User: What surface of Streptomyces chorismate mutase does this nanobody cover?

Target: MSTETARTTPRPATPGTGEDGESGDATAGATAAARSRIDELDGRIIALVQERRTVSAGIQRARVEAGGRRVELAREMEILDRYRGELGRPGTQLAMTLLALCRGQL

Starting nanobody: QVQLQESGGGLVQPGGSLRLSCAASGSLLNFKYTGWYRQAPGKQRELVAAISKDGFTAYADSVKGRFTISRDNAKNTVYLQMNSLKPEDTAVYYCTAVSRSGDYQYWGQGTQVTVSS

A model of the two together, with the target as the first chain:
Amino acid sequence: MSTETARTTPRPATPGTGEDGESGDATAGATAAARSRIDELDGRIIALVQERRTVSAGIQRARVEAGGRRVELAREMEILDRYRGELGRPGTQLAMTLLALCRGQL
Amino acid sequence: QVQLQESGGGLVQPGGSLRLSCAASGSLLNFKYTGWYRQAPGKQRELVAAISKDGFTAYADSVKGRFTISRDNAKNTVYLQMNSLKPEDTAVYYCTAVSRSGDYQYWGQGTQVTVSS
């Protein structure tokens, strides 16, 4: 049984040392904790999307009632550009989907 | 004083193709964005595809992979190539452009696309 070091302390050089192996339970626990964190993050993302939908509905209502100028494409493209800048091409598609969800047409 | 003129709409069978054109009265380089919206009866107008001055493109999920926006700056024309058309694509398609300042959005008159057997 080859042992591997499961250390948090920095190890700048490559190992080659025959230190203890990592336990399968420790790896499974770390993976389970990471999956739990992902589930939490997804919950927060969904909540933010729902809040965005509510805010967008209010903006649309106010804009129609005020009879104000409508610069629909400019605003939507600014949002797409922001997501592309932060998340790349996949971010563009994510933003397009968010815009569709927030129009209330699902 | 910007004018946008769409052309290329019509009746087409499912699975068919159409190419929409939008001729602008001035240089496309004077617009921050250009794009296509569509509106089906009883539905809200939706963004279909857009292209920025820098050439960045975006597509609605419902048309991605089937539609392609492009432009010819020498002809001051924006195109929407629509392939694999479905009855759900039936709508009036509007060309639109945003002024360089971002303060104004210009619209064409719309062109009808009907996908029906």

Reply: It covers a mostly helical face, where the target's hydrophobic Leu73, Met77, Leu80 and Met96 lie among polar residues such as Glu76, Asp81, Arg84 and Gln93, plus the adjoining loop around Val71. Numbering runs sequentially along each chain, without an antibody scheme. All structures and outcomes here are computed, and none comes from an experiment.

Each design makes substitutions in the parent, the best nanobody so far, and is compared with it.

User: What happens with tyrosine 33 to leucine, serine 52 to tyrosine, threonine 96 to methionine and glutamine 105 to phenylalanine?

Reply: This design is predicted to bind more weakly. In the parent, Tyr33 hydrogen-bonds to the target's Asp81, and Gln105 to the backbone of its Glu72 and Leu73. Neither replacement side chain can do that, but without a reliable model of the complex, the cause stays uncertain.

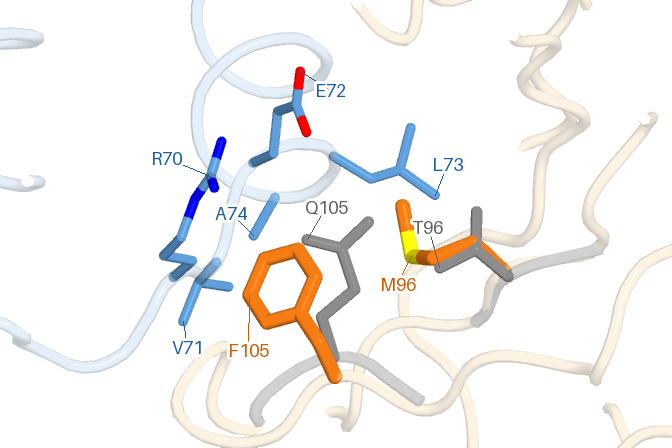
Glutamine 105 to phenylalanine and threonine 96 to methionine are overlaid on the parent's pose near target Arg70 to Ala74, with old side chains gray, new ones orange and target residues blue. Dashes in these pictures mark polar contacts in a single prediction; the description keeps to bonds found in a majority of the models.

User: And tyrosine 33 to isoleucine alone?

Reply: The substitution is predicted to be harmful. This CDR1 tyrosine lies against the target's Leu73, Ala74 and Met77 while reaching Asp81. Short, branched isoleucine may fit that spot poorly, though its placement is unresolved.

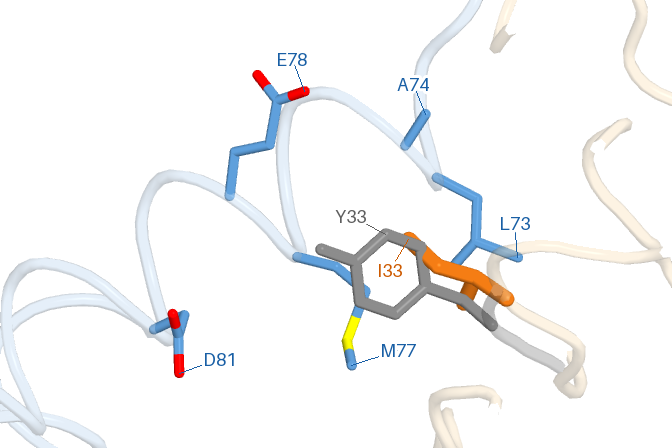
Tyrosine 33 to isoleucine is shown near target Leu73, Met77 and Asp81.

User: What about tyrosine 104 to glutamate with glutamine 105 to histidine?

Reply: The pair is predicted to be harmless, with no real gain, so the parent stays. In CDR3, Glu104 loses tyrosine's hold on the target's Arg69, and His105 trades the backbone hydrogen bonds for contact with target Ala74. The nanobody shifts, and new contacts, including its Phe56 against target Arg89, may compensate.

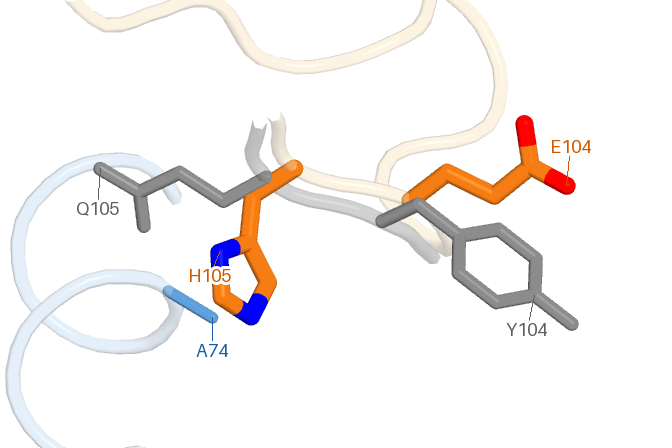
Glutamine 105 to histidine and tyrosine 104 to glutamate appear near target Ala74, with the parent overlaid on the new pose.

User: How do phenylalanine 56 to valine and tyrosine 59 to leucine fare?

Reply: Their predicted effect is negative. The parent's Phe56, in CDR2, spans the target's Met77, Leu80, Asp81, Arg84 and Thr92, more than valine is likely to cover. Tyr59 bonds to target Gln93 through its backbone, which leucine retains. That casts suspicion on valine, but no dependable pose confirms it.

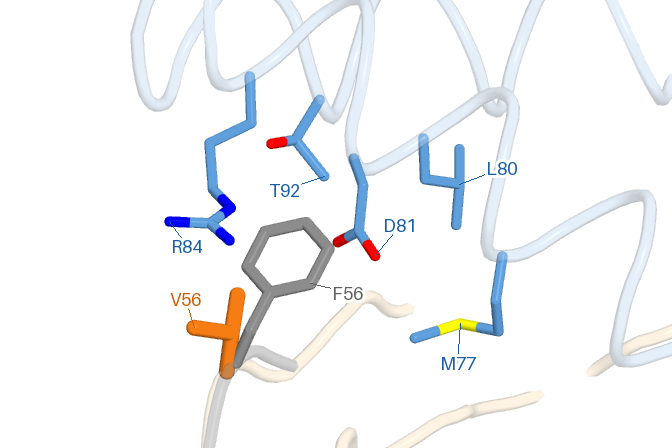
Phenylalanine 56 to valine is overlaid on the parent's pose near target Met77, Leu80 and Arg84.

User: What of lysine 32 to tyrosine, tyrosine 33 to histidine, tyrosine 104 to glutamate and glutamine 105 to methionine?

Reply: Weaker binding is predicted. The design removes Lys32's salt bridge to the target's Glu78 and alters side chains that hydrogen-bond to its Asp81, Arg69 and backbone. The complex is too uncertain to show which matters.

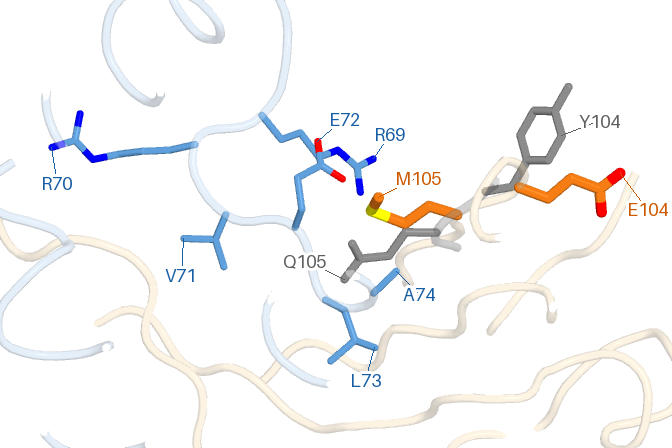
Glutamine 105 to methionine and tyrosine 104 to glutamate are shown beside target Arg69 to Ala74.

User: Suppose we take glycine 35 to methionine, alanine 58 to glutamine, valine 98 to leucine and tyrosine 104 to aspartate?

Reply: Together they are predicted to be harmful. The parent's Gly35 and Val98 sit by the target's Leu73, and Ala58 meets its Met96. Larger side chains might crowd these spots, and Tyr104's bond to target Arg69 goes too, but no clear binding arrangement emerges.

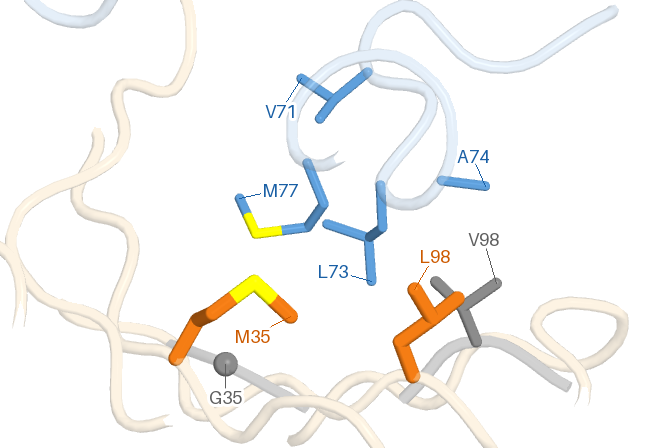
Valine 98 to leucine and glycine 35 to methionine appear near target Leu73, Ala74 and Met77.

User: What does alanine 50 to aspartate do?

Reply: The design is predicted to bind far more weakly. Ala50 rests against the target's Met77. Although the new complex cannot be modelled with confidence, burying a charge against that hydrophobic side chain is a likely cost.

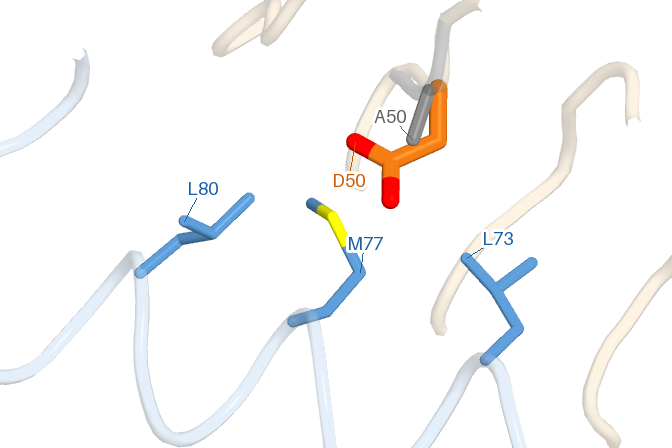
Alanine 50 to aspartate is overlaid on the parent's pose near target Leu73, Met77 and Leu80.

User: And phenylalanine 56 to methionine with glycine 102 to glutamate?

Reply: The predicted effect is negative, and the pose is uncertain. Flexible methionine may be a poor stand-in for the flat ring against the target's helices. Glutamate also adds bulk and charge where glycine only grazes target Val71 and Ala74.

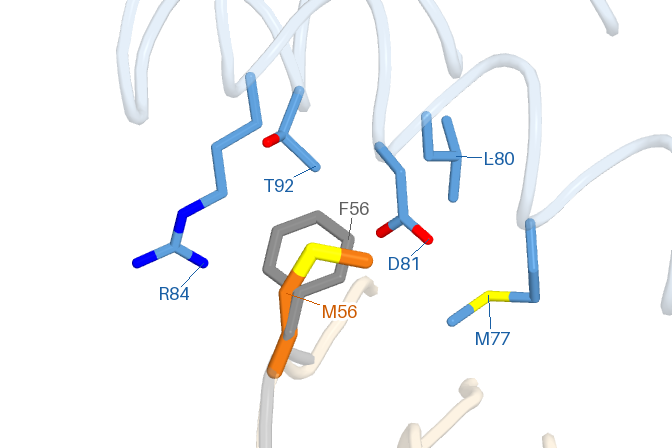
Phenylalanine 56 to methionine is shown near target Met77, Leu80 and Arg84.

User: What about tyrosine 33 to glutamine, glycine 102 to leucine, tyrosine 104 to arginine and glutamine 105 to lysine?

Reply: This combination is predicted to bind more weakly. It removes the ring beside the target's Met77 and brings positive charges toward its Arg69, which Tyr104 contacts in the parent. Repulsion is possible, but there is no trustworthy structure to check.

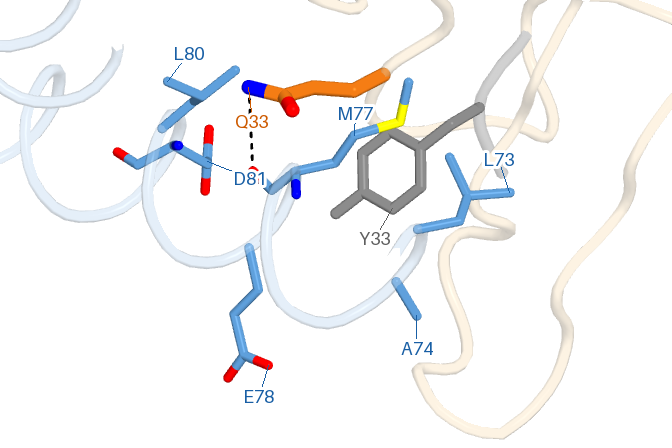
Tyrosine 33 to glutamine is shown near target Leu73, Met77 and Asp81.

User: How about tyrosine 33 to phenylalanine with phenylalanine 56 to tyrosine?

Reply: The exchange is predicted to be harmful. Position 33 loses the hydroxyl that bonds to the target's Asp81, while position 56 gains one near its Leu80 and Thr92. With the geometry unsettled, either could be responsible.

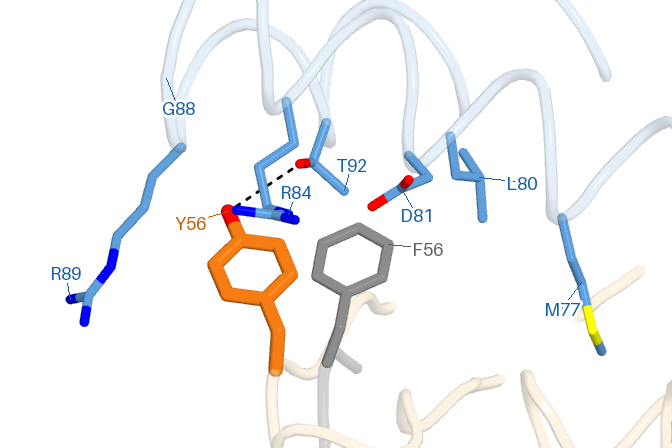
Phenylalanine 56 to tyrosine appears near target Leu80, Arg84 and Thr92.

User: And tyrosine 33 to phenylalanine with aspartate 103 to leucine?

Reply: The predicted effect is negative, with no firm pose. The bond to the target's Asp81 is again impossible, while the parent's Asp103 only brushes target Val71. Phenylalanine is a suspect, but neither design isolates it.

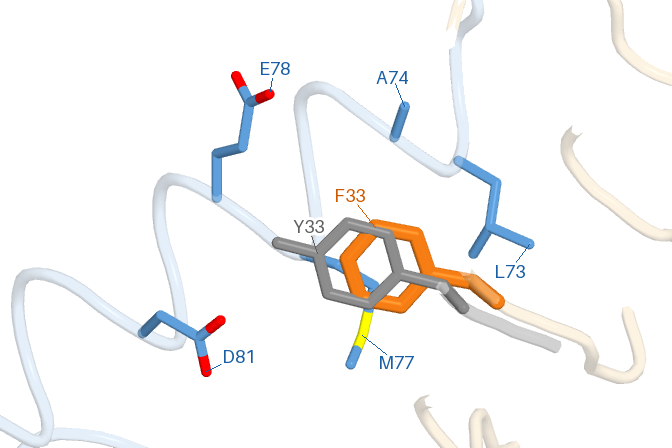
Tyrosine 33 to phenylalanine is shown near target Leu73, Met77 and Asp81.

User: What does glutamine 105 to aspartate do?

Reply: It is predicted to bind more tightly and becomes the parent. The backbone hydrogen bonds move from the target's Glu72 and Leu73 to its Leu73 and Ala74, where a helix begins. A short, negative side chain suits the exposed amide groups at a helix start, which may explain the gain despite the loss of Lys32's salt bridge to target Glu78.

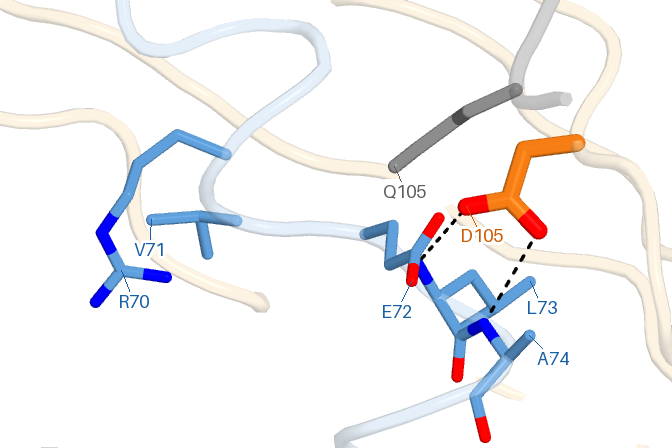
Glutamine 105 to aspartate is shown beside target Glu72, Leu73 and Ala74.

User: What about tyrosine 33 to arginine with tyrosine 59 to tryptophan?

Reply: Much weaker binding is predicted. Arginine could in principle pair with the target's Asp81, tyrosine's partner, but target Arg84 is also near. Tryptophan adds bulk where the backbone meets target Gln93. No credible pose settles the cause.

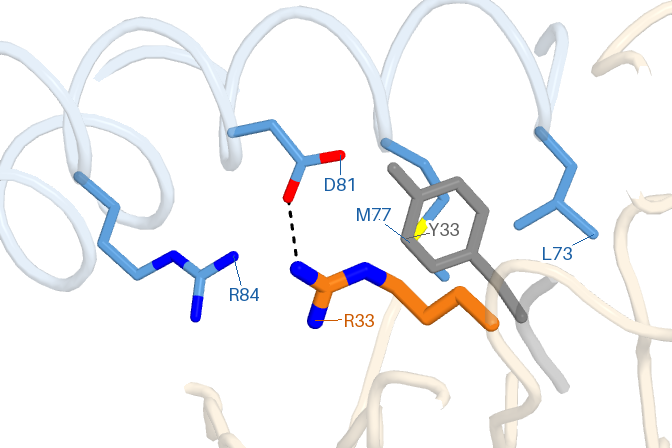
Tyrosine 33 to arginine appears near target Met77, Asp81 and Arg84.

User: And tyrosine 33 to aspartate with threonine 57 to phenylalanine?

Reply: The pair is predicted to be helpful, and both pass into the new parent. Asp33 still touches the target's Met77 but gives up Leu73 and Asp81, so tyrosine's hydrogen bond is evidently dispensable here. Position 57 goes from skimming target Arg89 to skimming Thr92, and the nanobody's Phe56 regains contact with target Leu80. These contacts do not readily explain the gain.

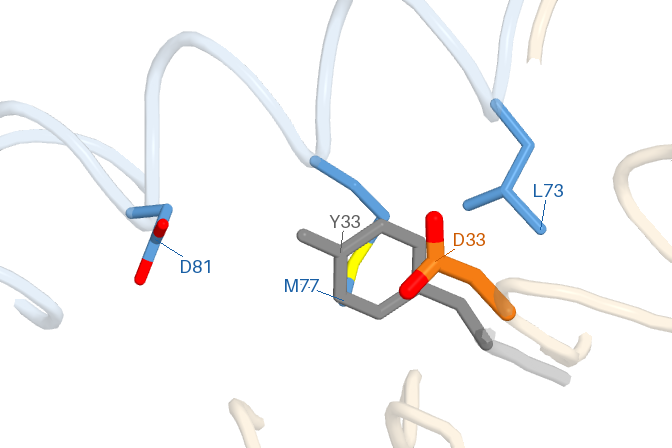
Tyrosine 33 to aspartate is shown near target Leu73, Met77 and Asp81.

User: What follows from phenylalanine 57 to histidine with aspartate 103 to proline?

Reply: The predicted effect is neutral, so the parent is kept. Both positions remain peripheral, 57 near the target's Thr92 and 103 near its Val71, which may be why they tolerate the change.

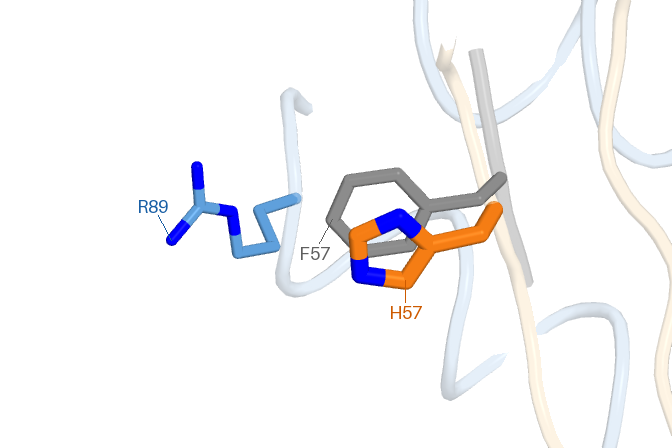
Phenylalanine 57 to histidine is shown with target Arg89.

User: What about threonine 34 to methionine, serine 52 to tryptophan, phenylalanine 57 to threonine and aspartate 103 to lysine?

Reply: This design is predicted to bind more tightly and becomes the parent. Where serine hardly reaches the target's Met77, Trp52 lies against Met77, Leu80 and Arg84 and hydrogen-bonds to Asp81. The restored Thr57 bonds through its backbone to target Arg89, and the nanobody's Asp54 gains a salt bridge to target Arg84. Met34 remains marginal, and Lys103 makes no lasting contact. Tryptophan's broad ring and hydrogen-bond donor plausibly suit this mixed patch, but its contribution is not isolated.

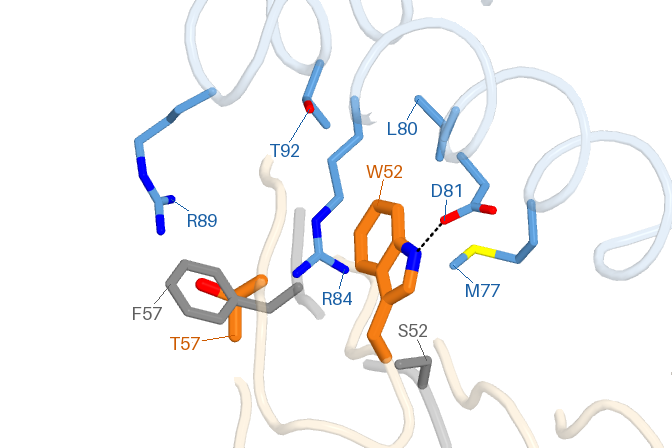
Serine 52 to tryptophan and phenylalanine 57 to threonine appear near target Met77, Leu80, Asp81, Arg84 and Arg89.

User: Which design comes out best overall?

Reply: That last one, which carries Asp33, Met34, Trp52, Lys103 and Asp105. It is predicted to bind far more tightly than the start, with moderate confidence in the modelled interface.

Final nanobody: QVQLQESGGGLVQPGGSLRLSCAASGSLLNFKDMGWYRQAPGKQRELVAAIWKDGFTAYADSVKGRFTISRDNAKNTVYLQMNSLKPEDTAVYYCTAVSRSGKYDYWGQGTQVTVSS

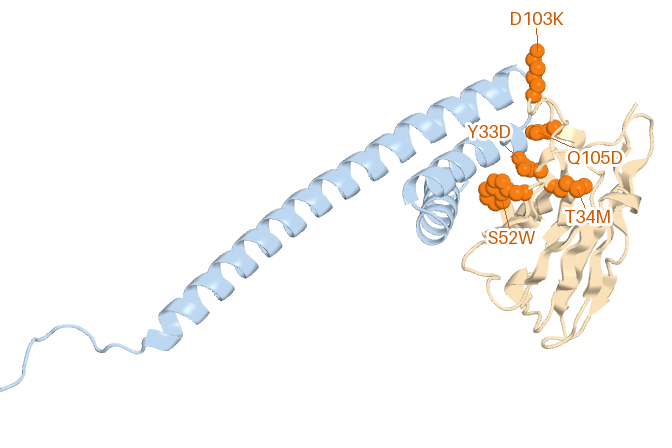
The final complex shows the target in pale blue, the nanobody in pale orange and side chains that differ from the start as orange spheres.

User: So what does this target want from a binder?

Reply: The predictions favor hydrophobic cover for the target's Leu73, Met77 and Met96, supplied by the nanobody's Val98, Ala50, Leu47 and Ala58. They most clearly favor aspartate at binder position 105, accepting hydrogen bonds from the start of the target's helix.

The best design also places aromatic Trp52 and Phe56 across the target's Leu80 to Thr92 region, with Asp54 paired to target Arg84. Its framework residues Tyr37 and Asp61 hydrogen-bond to target Glu76 and Gln93, though neither is varied here.

The predictions disfavor aspartate at binder position 50 and isoleucine in place of Tyr33. Replacing Phe56 also looks risky, although that evidence comes only from combined substitutions.